Interviewer: A tyrosine on a strand, with arginines around it, marks this site on 50S ribosomal protein L19 from a Candidatus Rokubacteria bacterium. The binder is a 123-residue nanobody.

The target is: MAKPKPEKKPATPATSRVLPMELKIGDRLVDETGEREVVGRPYTTAGGKNVRVRVQRIGEPGSRHLRTWGAHERISVKRTTAEEGKR

The starting design is: EVQLVESGGGLVQPGGSLRLSCAASGFILSSYDMGWFRQAPGQEREFVALIFNFDGFTDYSDSARGRFTISRDNAKNTVYLQMNSLKPEDTGVYFCAAAHEIYNDESSAFAYWGQGTQVTVSS

Modelled complex:
Amino acid sequence: MAKPKPEKKPATPATSRVLPMELKIGDRLVDETGEREVVGRPYTTAGGKNVRVRVQRIGEPGSRHLRTWGAHERISVKRTTAEEGKR
Amino acid sequence: EVQLVESGGGLVQPGGSLRLSCAASGFILSSYDMGWFRQAPGQEREFVALIFNFDGFTDYSDSARGRFTISRDNAKNTVYLQMNSLKPEDTGVYFCAAAHEIYNDESSAFAYWGQGTQVTVSS
């Protein structure tokens, strides 16, 4: 039996797995060394084999640096969603 | 009328240095992602360096990294490429380019182009 597709689940997952070109400004990258925020849009390099993204530590613009992934790697991100005010 | 005009090319011996300039007119250069490309005879245009508009962050091709530096002077509406430790394989026409927003380091990401300046590295 195929797993049903949730159409209107109210769940707001804390972490998603995405390709590096799917990263968006404001995404939070979570790893063992801490949390970083995406501050620039992704771009490919090396003929499309790699993706580079500008990131920084949360609230520290002087900590901006470049992260690089293979274009097909999957990355765990936390994405802040601007849901309408539920309440 | 957007124009990009490169200058500073020339003939130089291996190991030498050149500084290329790219003056922009008809738009504010700091509102665009800027890049340098080069083209050797019989080759496609090759990415060399870029500088992002908002934060001035830079990136380089593997062949340029450590030898070339892209920089920008917003008051002069000009982007530069400082080229050190030049090699014969750096020979080519160097182009300045501007993009509203890049998605890759290929020439197709850039909307505006200069006419190029020749750099020849030869003994």
């Amino acid at each position: 039996m195929a797993k049903p597709k949730p159409e209107k689940k109210p769940a707001t997952p804390a972490t998603s797995r995405v390709l590096p070109m799917e990263l968006k400004i404001g995404d939070r990258l979570v790893d063992e060394t801490g949390e970083r925020e995406v501050v620039g849009r992704p771009y490919t390099t090396a003929g499309g084999k790699n993706v580079r993204v500008r990131v920084q530590r949360i609230g520290e613009p002087g900590s901006r640096h470049l992260r690089t992934w293979g274009a097909h790697e999957r990355i765990s991100v936390k994405r802040t969603t601007a849901e309408e005010g539920k309440r | 009328e957007v124009q990009l005009v490169e200058s500073g090319g020339g003939l130089v011996q291996p190991g030498g240095s050149l500084r290329l300039s790219c003056a922009a007119s008809g738009f504010i250069l700091s509102s665009y992602d800027m890049g340098w490309f080069r083209q050797a005879p019989g080759q496609e245009r090759e990415f060399v360096a870029l500088i992002f508009n908002f934060d001035g962050f830079t990136d380089y091709s593997d062949s340029a990294r450590g030898r070339f530096t892209i920089s920008r002077d917003n008051a002069k509406n000009t982007v530069y490429l400082q080229m050190n430790s030049l090699k014969p394989e750096d020979t080519g026409v160097y182009f300045c380019a501007a993009a509203h927003e890049i998605y890759n380091d290929e020439s197709s990401a850039f909307a505006y182009w200069g006419q190029g300046t020749q750099v020849t590295v030869s003994s």

How do they meet?

Designer: Every structure and outcome here is a model's prediction, with nothing measured. Numbering runs sequentially along each chain, without an antibody scheme. The tyrosine is the target's Y43. The binder's CDR2 faces it along with target R52, R54 and R64, while CDR3 runs beside target R41 to T45. Each trial mutates the parent, the best binder so far.

Interviewer: Binder F52 rests against target Y43 and R54, and binder D55 forms salt bridges with target R54 and R64. Is this binder improved by F52M+D55W?

Designer: It appears not; predicted binding worsens greatly, and no reliable pose emerges. Losing a ring and a charge could both matter, but this trial cannot separate them.

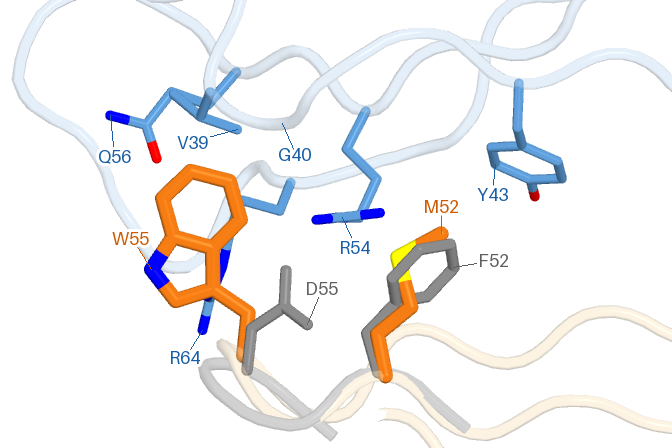
F52M+D55W laid onto the parent's pose near target Y43, R54 and R64, with old side chains gray, new ones orange and target residues blue. Here and below, any dashes link polar atoms that lie close in one sampled model; the description keeps to bonds found in a majority of the models.

Interviewer: D55N alone neutralizes the partner of target R54 and R64. Does this variant retain less affinity than the parent?

Designer: Yes, it is predicted to retain far less, and its placement is uncertain. Asparagine is nearly the same size as aspartate, so the negative charge is probably what those arginines need.

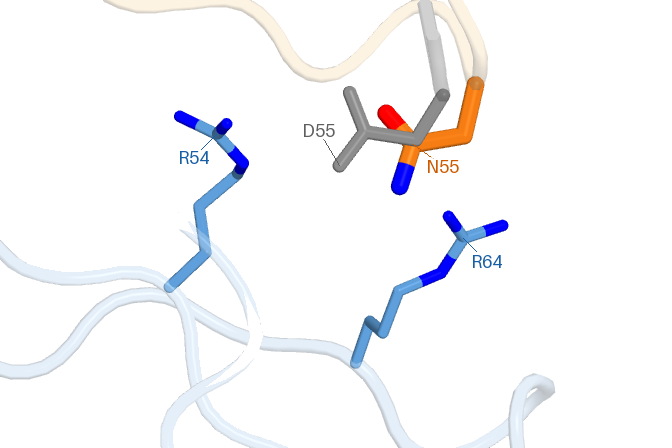
D55N laid onto the parent's pose, beside target R54 and R64.

Interviewer: Binder D59 hydrogen-bonds to target Y43 and pairs with target R52. In CDR3, D105 touches target T45 and shares a backbone hydrogen bond with target T44. Is D59I+D105N predicted to bind more strongly?

Designer: No, it appears to bind far more weakly, with no dependable pose. Isoleucine can make neither polar interaction of D59, a plausible cause, though two residues change together.

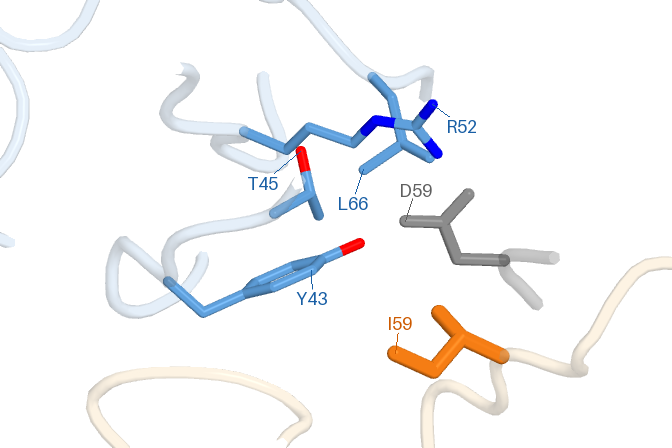
D59I among target Y43, T45, R52 and L66.

Interviewer: Binder F57 lies against target R54, R64, H65 and L66, and binder F52 against Y43 and R54. Does F52G+F57Y improve the design?

Designer: It appears not; modelled binding worsens, and the new contacts are uncertain. Glycine may leave a gap over target Y43, although the added hydroxyl at 57 could also contribute.

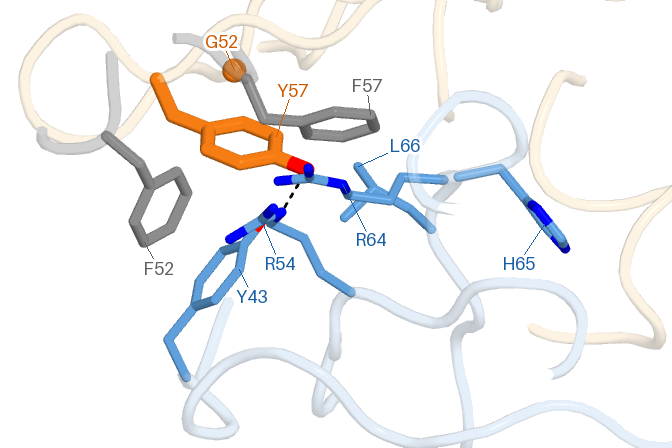
F52G+F57Y with target Y43, R54, R64, H65 and L66.

Interviewer: D59Y changes only the aspartate that links target Y43 and R52. Does it retain less affinity?

Designer: Yes, much less is predicted, and the model settles on no pose. A bulky neutral ring probably cannot stand in for a small acid that both accepts a hydrogen bond and pairs with arginine.

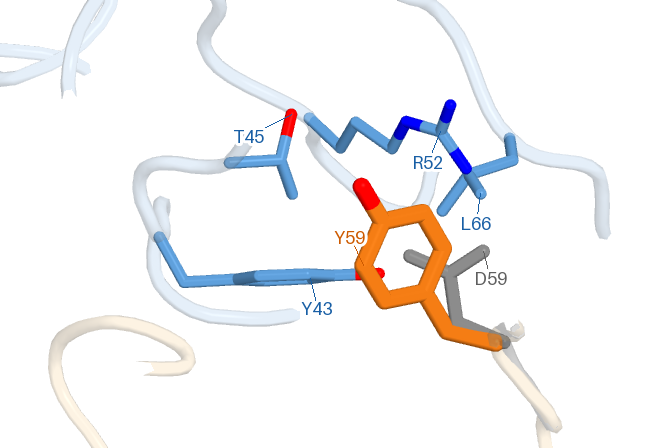
D59Y laid onto the parent's pose, near target Y43, R52 and L66.

Interviewer: D105I replaces the CDR3 aspartate beside target T44 and T45. Is it predicted to bind more strongly?

Designer: Yes, it appears to, and it becomes the parent. I105 keeps the backbone bond to target T44 and the contact with T45, and also reaches Y43. That extra contact need not be the cause: shedding a charge with no salt-bridge partner may make this position easier to bury.

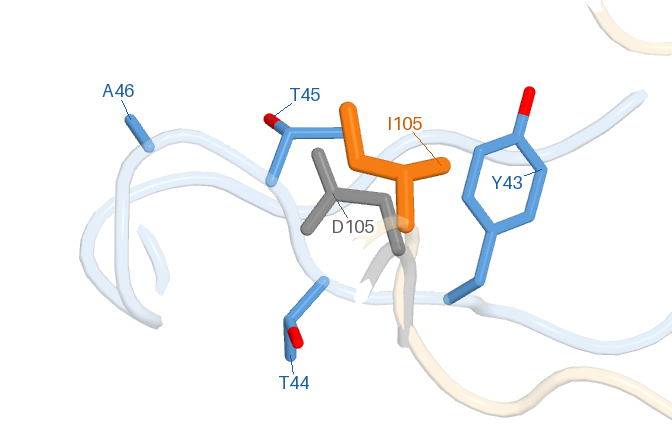
D105I beside target Y43, T44, T45 and A46.

Interviewer: F52W+T58Y enlarges the ring on target Y43 and R54, plus a CDR2 threonine that grazes target L66. Is the binder improved?

Designer: It appears not; computed binding worsens. W52 meets the same two residues and Y58 still only brushes L66, so the contacts do not explain the loss.

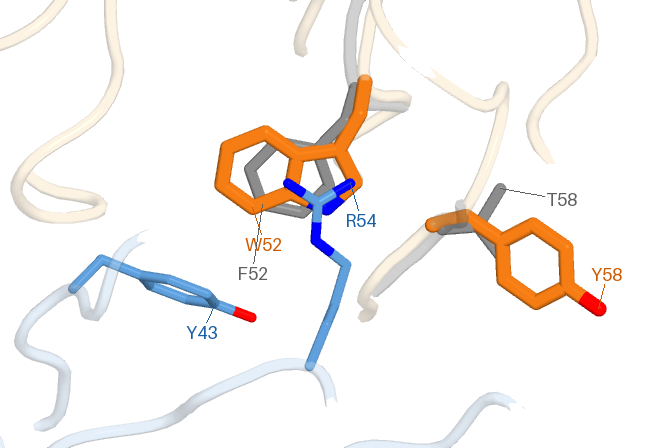
F52W+T58Y with target Y43 and R54.

Interviewer: F52E+D55E puts an acid in place of that ring and lengthens the acid on target R54 and R64. Does it retain less affinity?

Designer: Yes, it is predicted to retain less. E52 only skims target R41 and Y43, and E55 bridges to R64 alone. Binder F57 leaves target H65 and L66 for V39, while binder T58 and D59 gain contacts with target R54 and Y43, respectively. CDR2 seems to shift into a poorer fit.

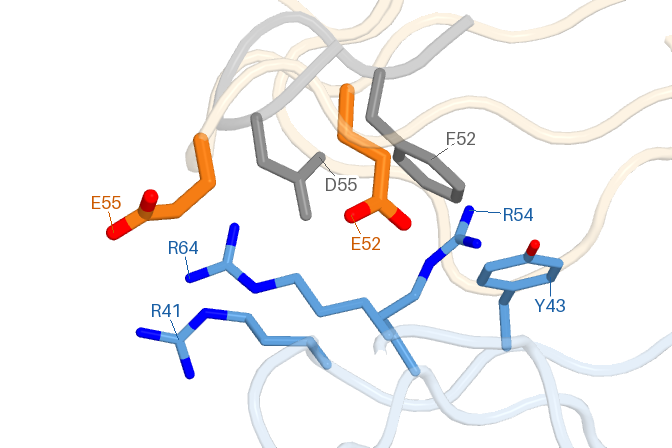
F52E+D55E with target R41, Y43, R54 and R64.

Interviewer: In CDR3, E101 leans on target R41 and forms a salt bridge with it. Is E101D predicted to bind more strongly?

Designer: No, it appears comparable, so the parent stays. D101 touches R41 without the salt bridge, suggesting that this pairing contributes little.

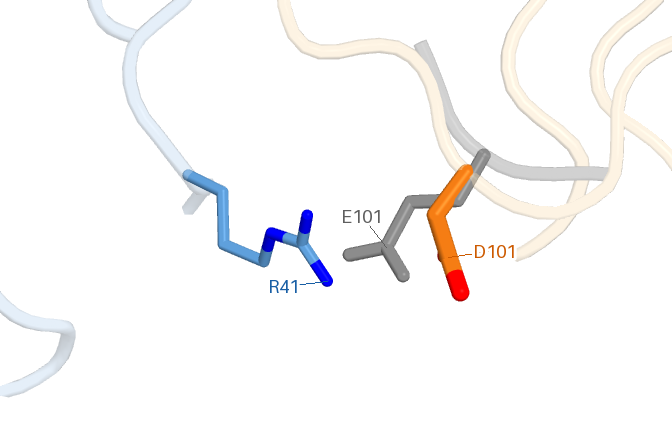
E101D beside target R41.

Interviewer: Binder N104 sits against target T44, and binder I105 lies along Y43 to T45. Is the design improved by N104Q+I105Y?

Designer: It appears not; predicted binding falls sharply, leaving no trustworthy pose. Larger side chains may disturb the backbone pairing with the target strand, but neither can be singled out.

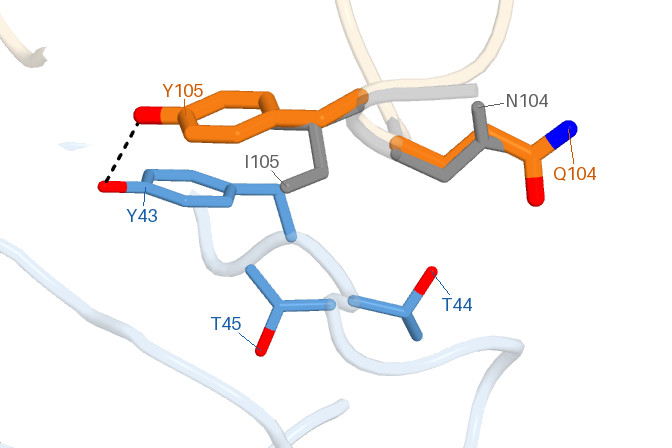
N104Q+I105Y along target Y43, T44 and T45.

Interviewer: F54V shrinks a CDR2 ring that only brushes target V39. Does it retain less affinity than the parent?

Designer: No, it is predicted to hold more, and it is carried forward with D105I. V54 makes just a glancing contact with target R54, which hardly explains the gain. Perhaps a large, mostly unused ring is a burden here.

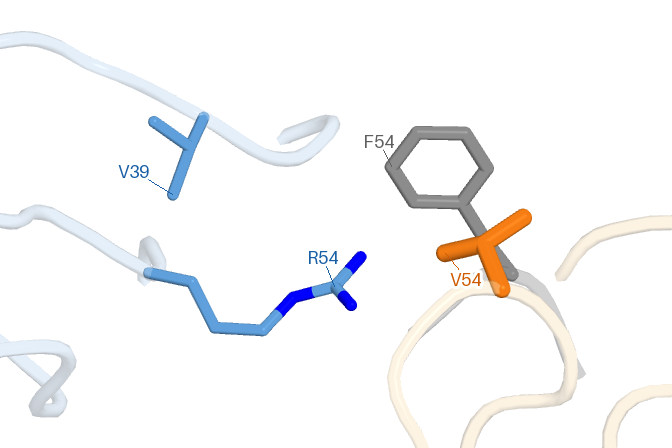
F54V near target V39 and R54.

Interviewer: F52Y+N104D adds a hydroxyl to the ring on target Y43 and R54, and a charge to the residue on target T44. Is it predicted to bind more strongly?

Designer: No, it appears to bind much more weakly and cannot be placed reliably. Either new polar group might be costly to bury without a partner.

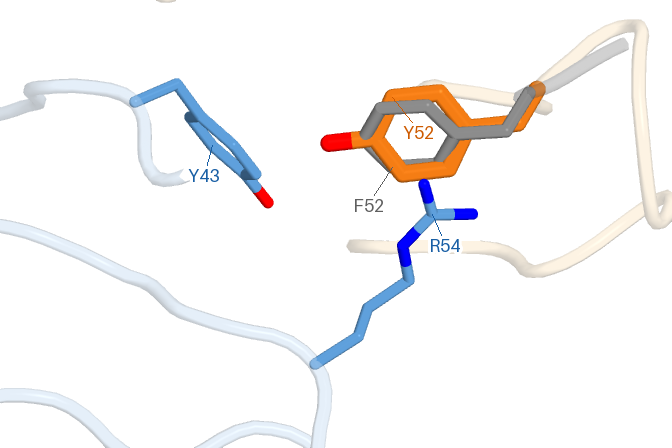
F52Y with target Y43 and R54.

Interviewer: V54D+N104S changes the valine grazing target R54 and the asparagine against target T44. Is this binder improved?

Designer: It appears so; predicted binding strengthens, and both mutations enter the parent. D54 forms a salt bridge with target R54, and S104 hydrogen-bonds to target T44. Binder L50 also settles against target Y43, and binder D55 against target R54. Either new polar interaction could account for the gain.

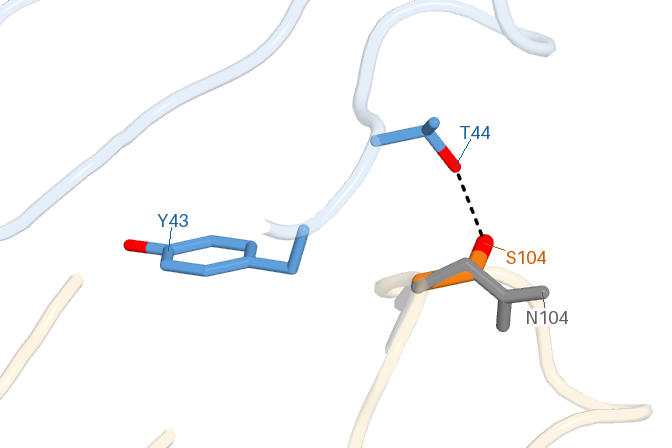
N104S beside target Y43 and T44.

Interviewer: H100E alters a CDR3 residue with no lasting target contact. Does it retain less affinity?

Designer: No, predicted affinity is about the same, and the parent stays. E100 finds no steady partner either, so added negative charge seems of little use without one.

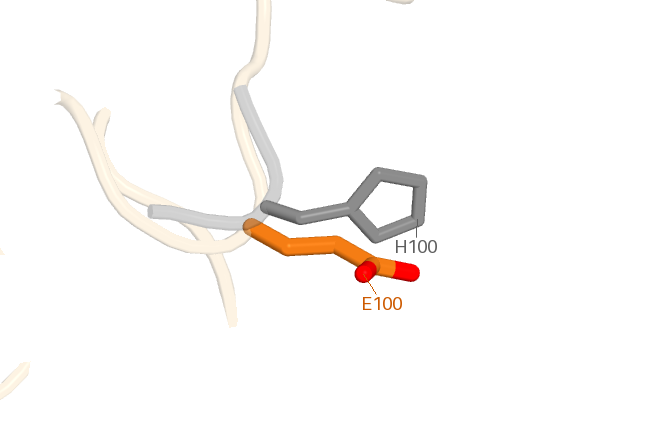
H100E, with no target residue close enough to draw.

Interviewer: F52E, now alone, replaces the ring on target Y43 and R54. Is it predicted to bind more strongly?

Designer: No, it appears to bind far more weakly. E52 gains a salt bridge to target R54, but binder D54 loses its own, and binder D55 stops packing against that arginine. The new acid probably competes with its neighbours while giving up the ring's contact with Y43.

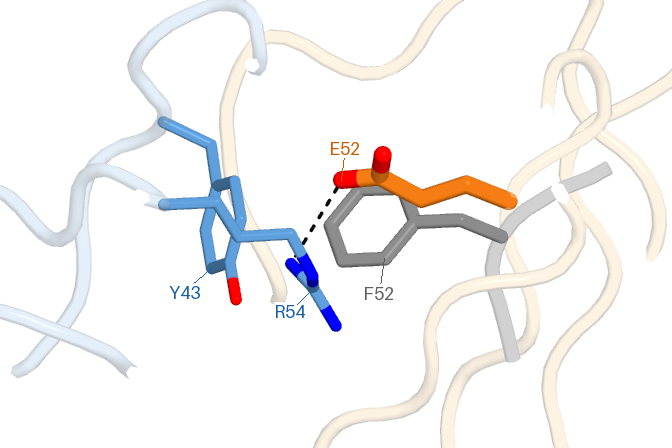
F52E with target Y43 and R54.

Interviewer: In this parent, E101 still touches and pairs with target R41. Does E101D improve it?

Designer: It appears not; predicted binding hardly changes, and E101 stays. This time D101 keeps the salt bridge and loses the packing. Either acid seems to serve.

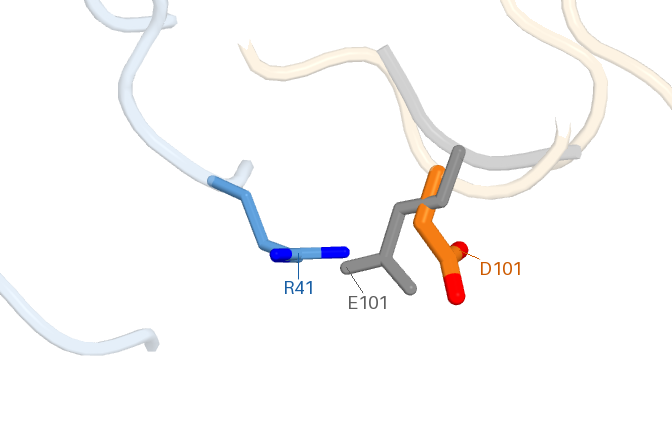
E101D next to target R41.

Interviewer: D59E lengthens the acid that hydrogen-bonds to target Y43, pairs with R52 and touches L66. Does it retain less affinity?

Designer: Yes, the prediction is for less. E59 holds on to target R52 but loses Y43 and L66, and binder L50 also comes off Y43. Aspartate's shorter reach apparently matters as well as its charge.

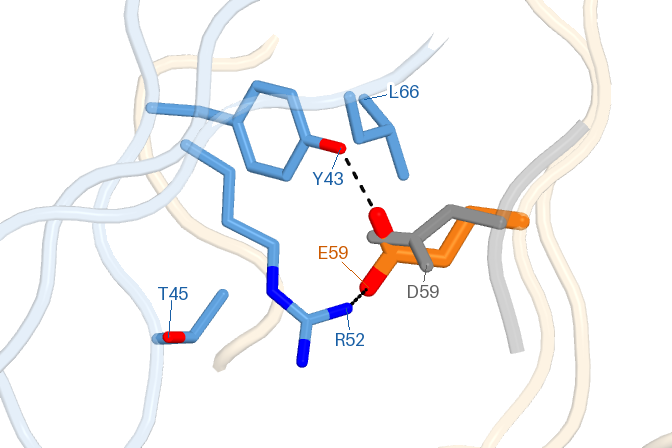
D59E among target Y43, T45, R52 and L66.

Interviewer: Binder Y103 shares a backbone hydrogen bond with target T44. Is Y103Q predicted to bind more strongly?

Designer: No, it appears comparable and is not kept. Q103 makes the same main-chain bond, which probably explains why the ring is dispensable.

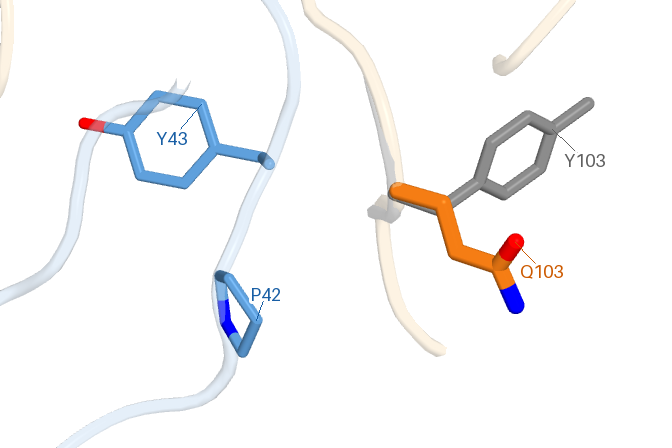
Y103Q near target P42 and Y43.

Interviewer: Binder I105 touches target Y43 and T45 and bonds to the T44 backbone. Is the design improved by I105N?

Designer: It appears not; modelled binding is about level, so I105 stays. N105 keeps the T44 bond and T45 contact, while both it and binder L50 lose Y43. This suggests that D105I helps mainly by removing a charge, and that D59I is the likelier cause of the loss in D59I+D105N.

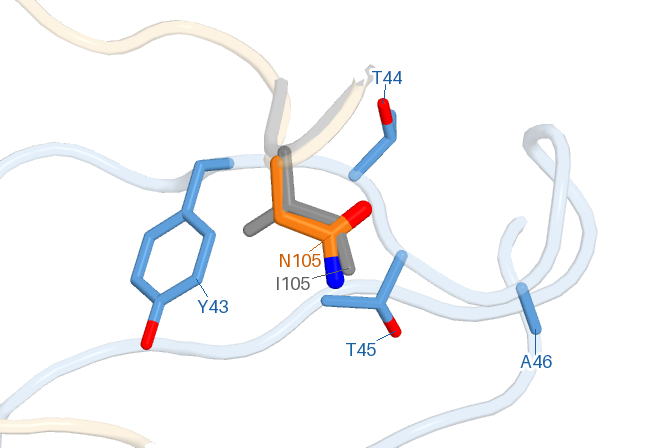
I105N beside target Y43, T44, T45 and A46.

Interviewer: Which design ranks best overall?

Designer: The one carrying F54D+N104S+D105I relative to the start. It is predicted to bind far better than the starting design, with a confidently modelled interface.

Its sequence is: EVQLVESGGGLVQPGGSLRLSCAASGFILSSYDMGWFRQAPGQEREFVALIFNDDGFTDYSDSARGRFTISRDNAKNTVYLQMNSLKPEDTGVYFCAAAHEIYSIESSAFAYWGQGTQVTVSS

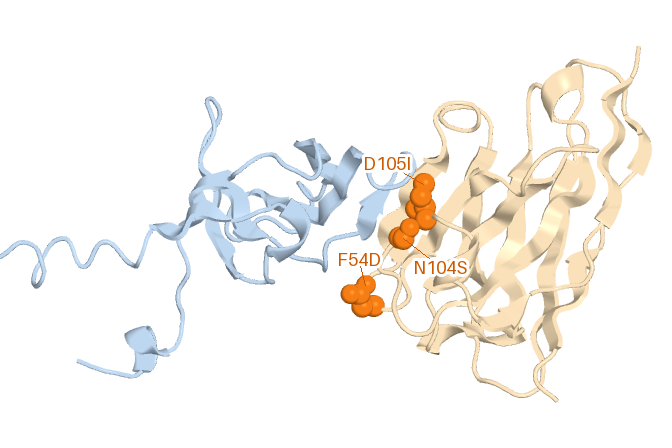
The whole final complex, target pale blue and binder pale orange, with side chains that differ from the start as orange spheres.

Interviewer: What does this target want from a binder?

Designer: The predictions favor a CDR2 that covers target Y43 and offers well-placed acids to the arginines. That means phenylalanine at binder 52, where every variant with a replacement fares worse, though only F52E is tried alone. It also means aspartate at 55 for target R54 and R64, and aspartate at 59 for target Y43 and R52. Binder F57 supplies broad packing but is never varied alone. Binder 54 does better with something smaller than phenylalanine, and aspartate there adds a salt bridge.

In CDR3, they favor backbone pairing with target T44 through binder 103 and 105, with an uncharged, medium-sized residue such as isoleucine or asparagine at 105. A small hydrogen-bonding serine suits 104, at least alongside D54. Binder 100, 101 and 103 tolerate the mutations tried.

The changes to avoid, by these predictions, are neutralizing binder 55 or 59, lengthening 59, enlarging 104 and 105 together, and trading the ring at 52 for another acid, however rich in arginine the site looks.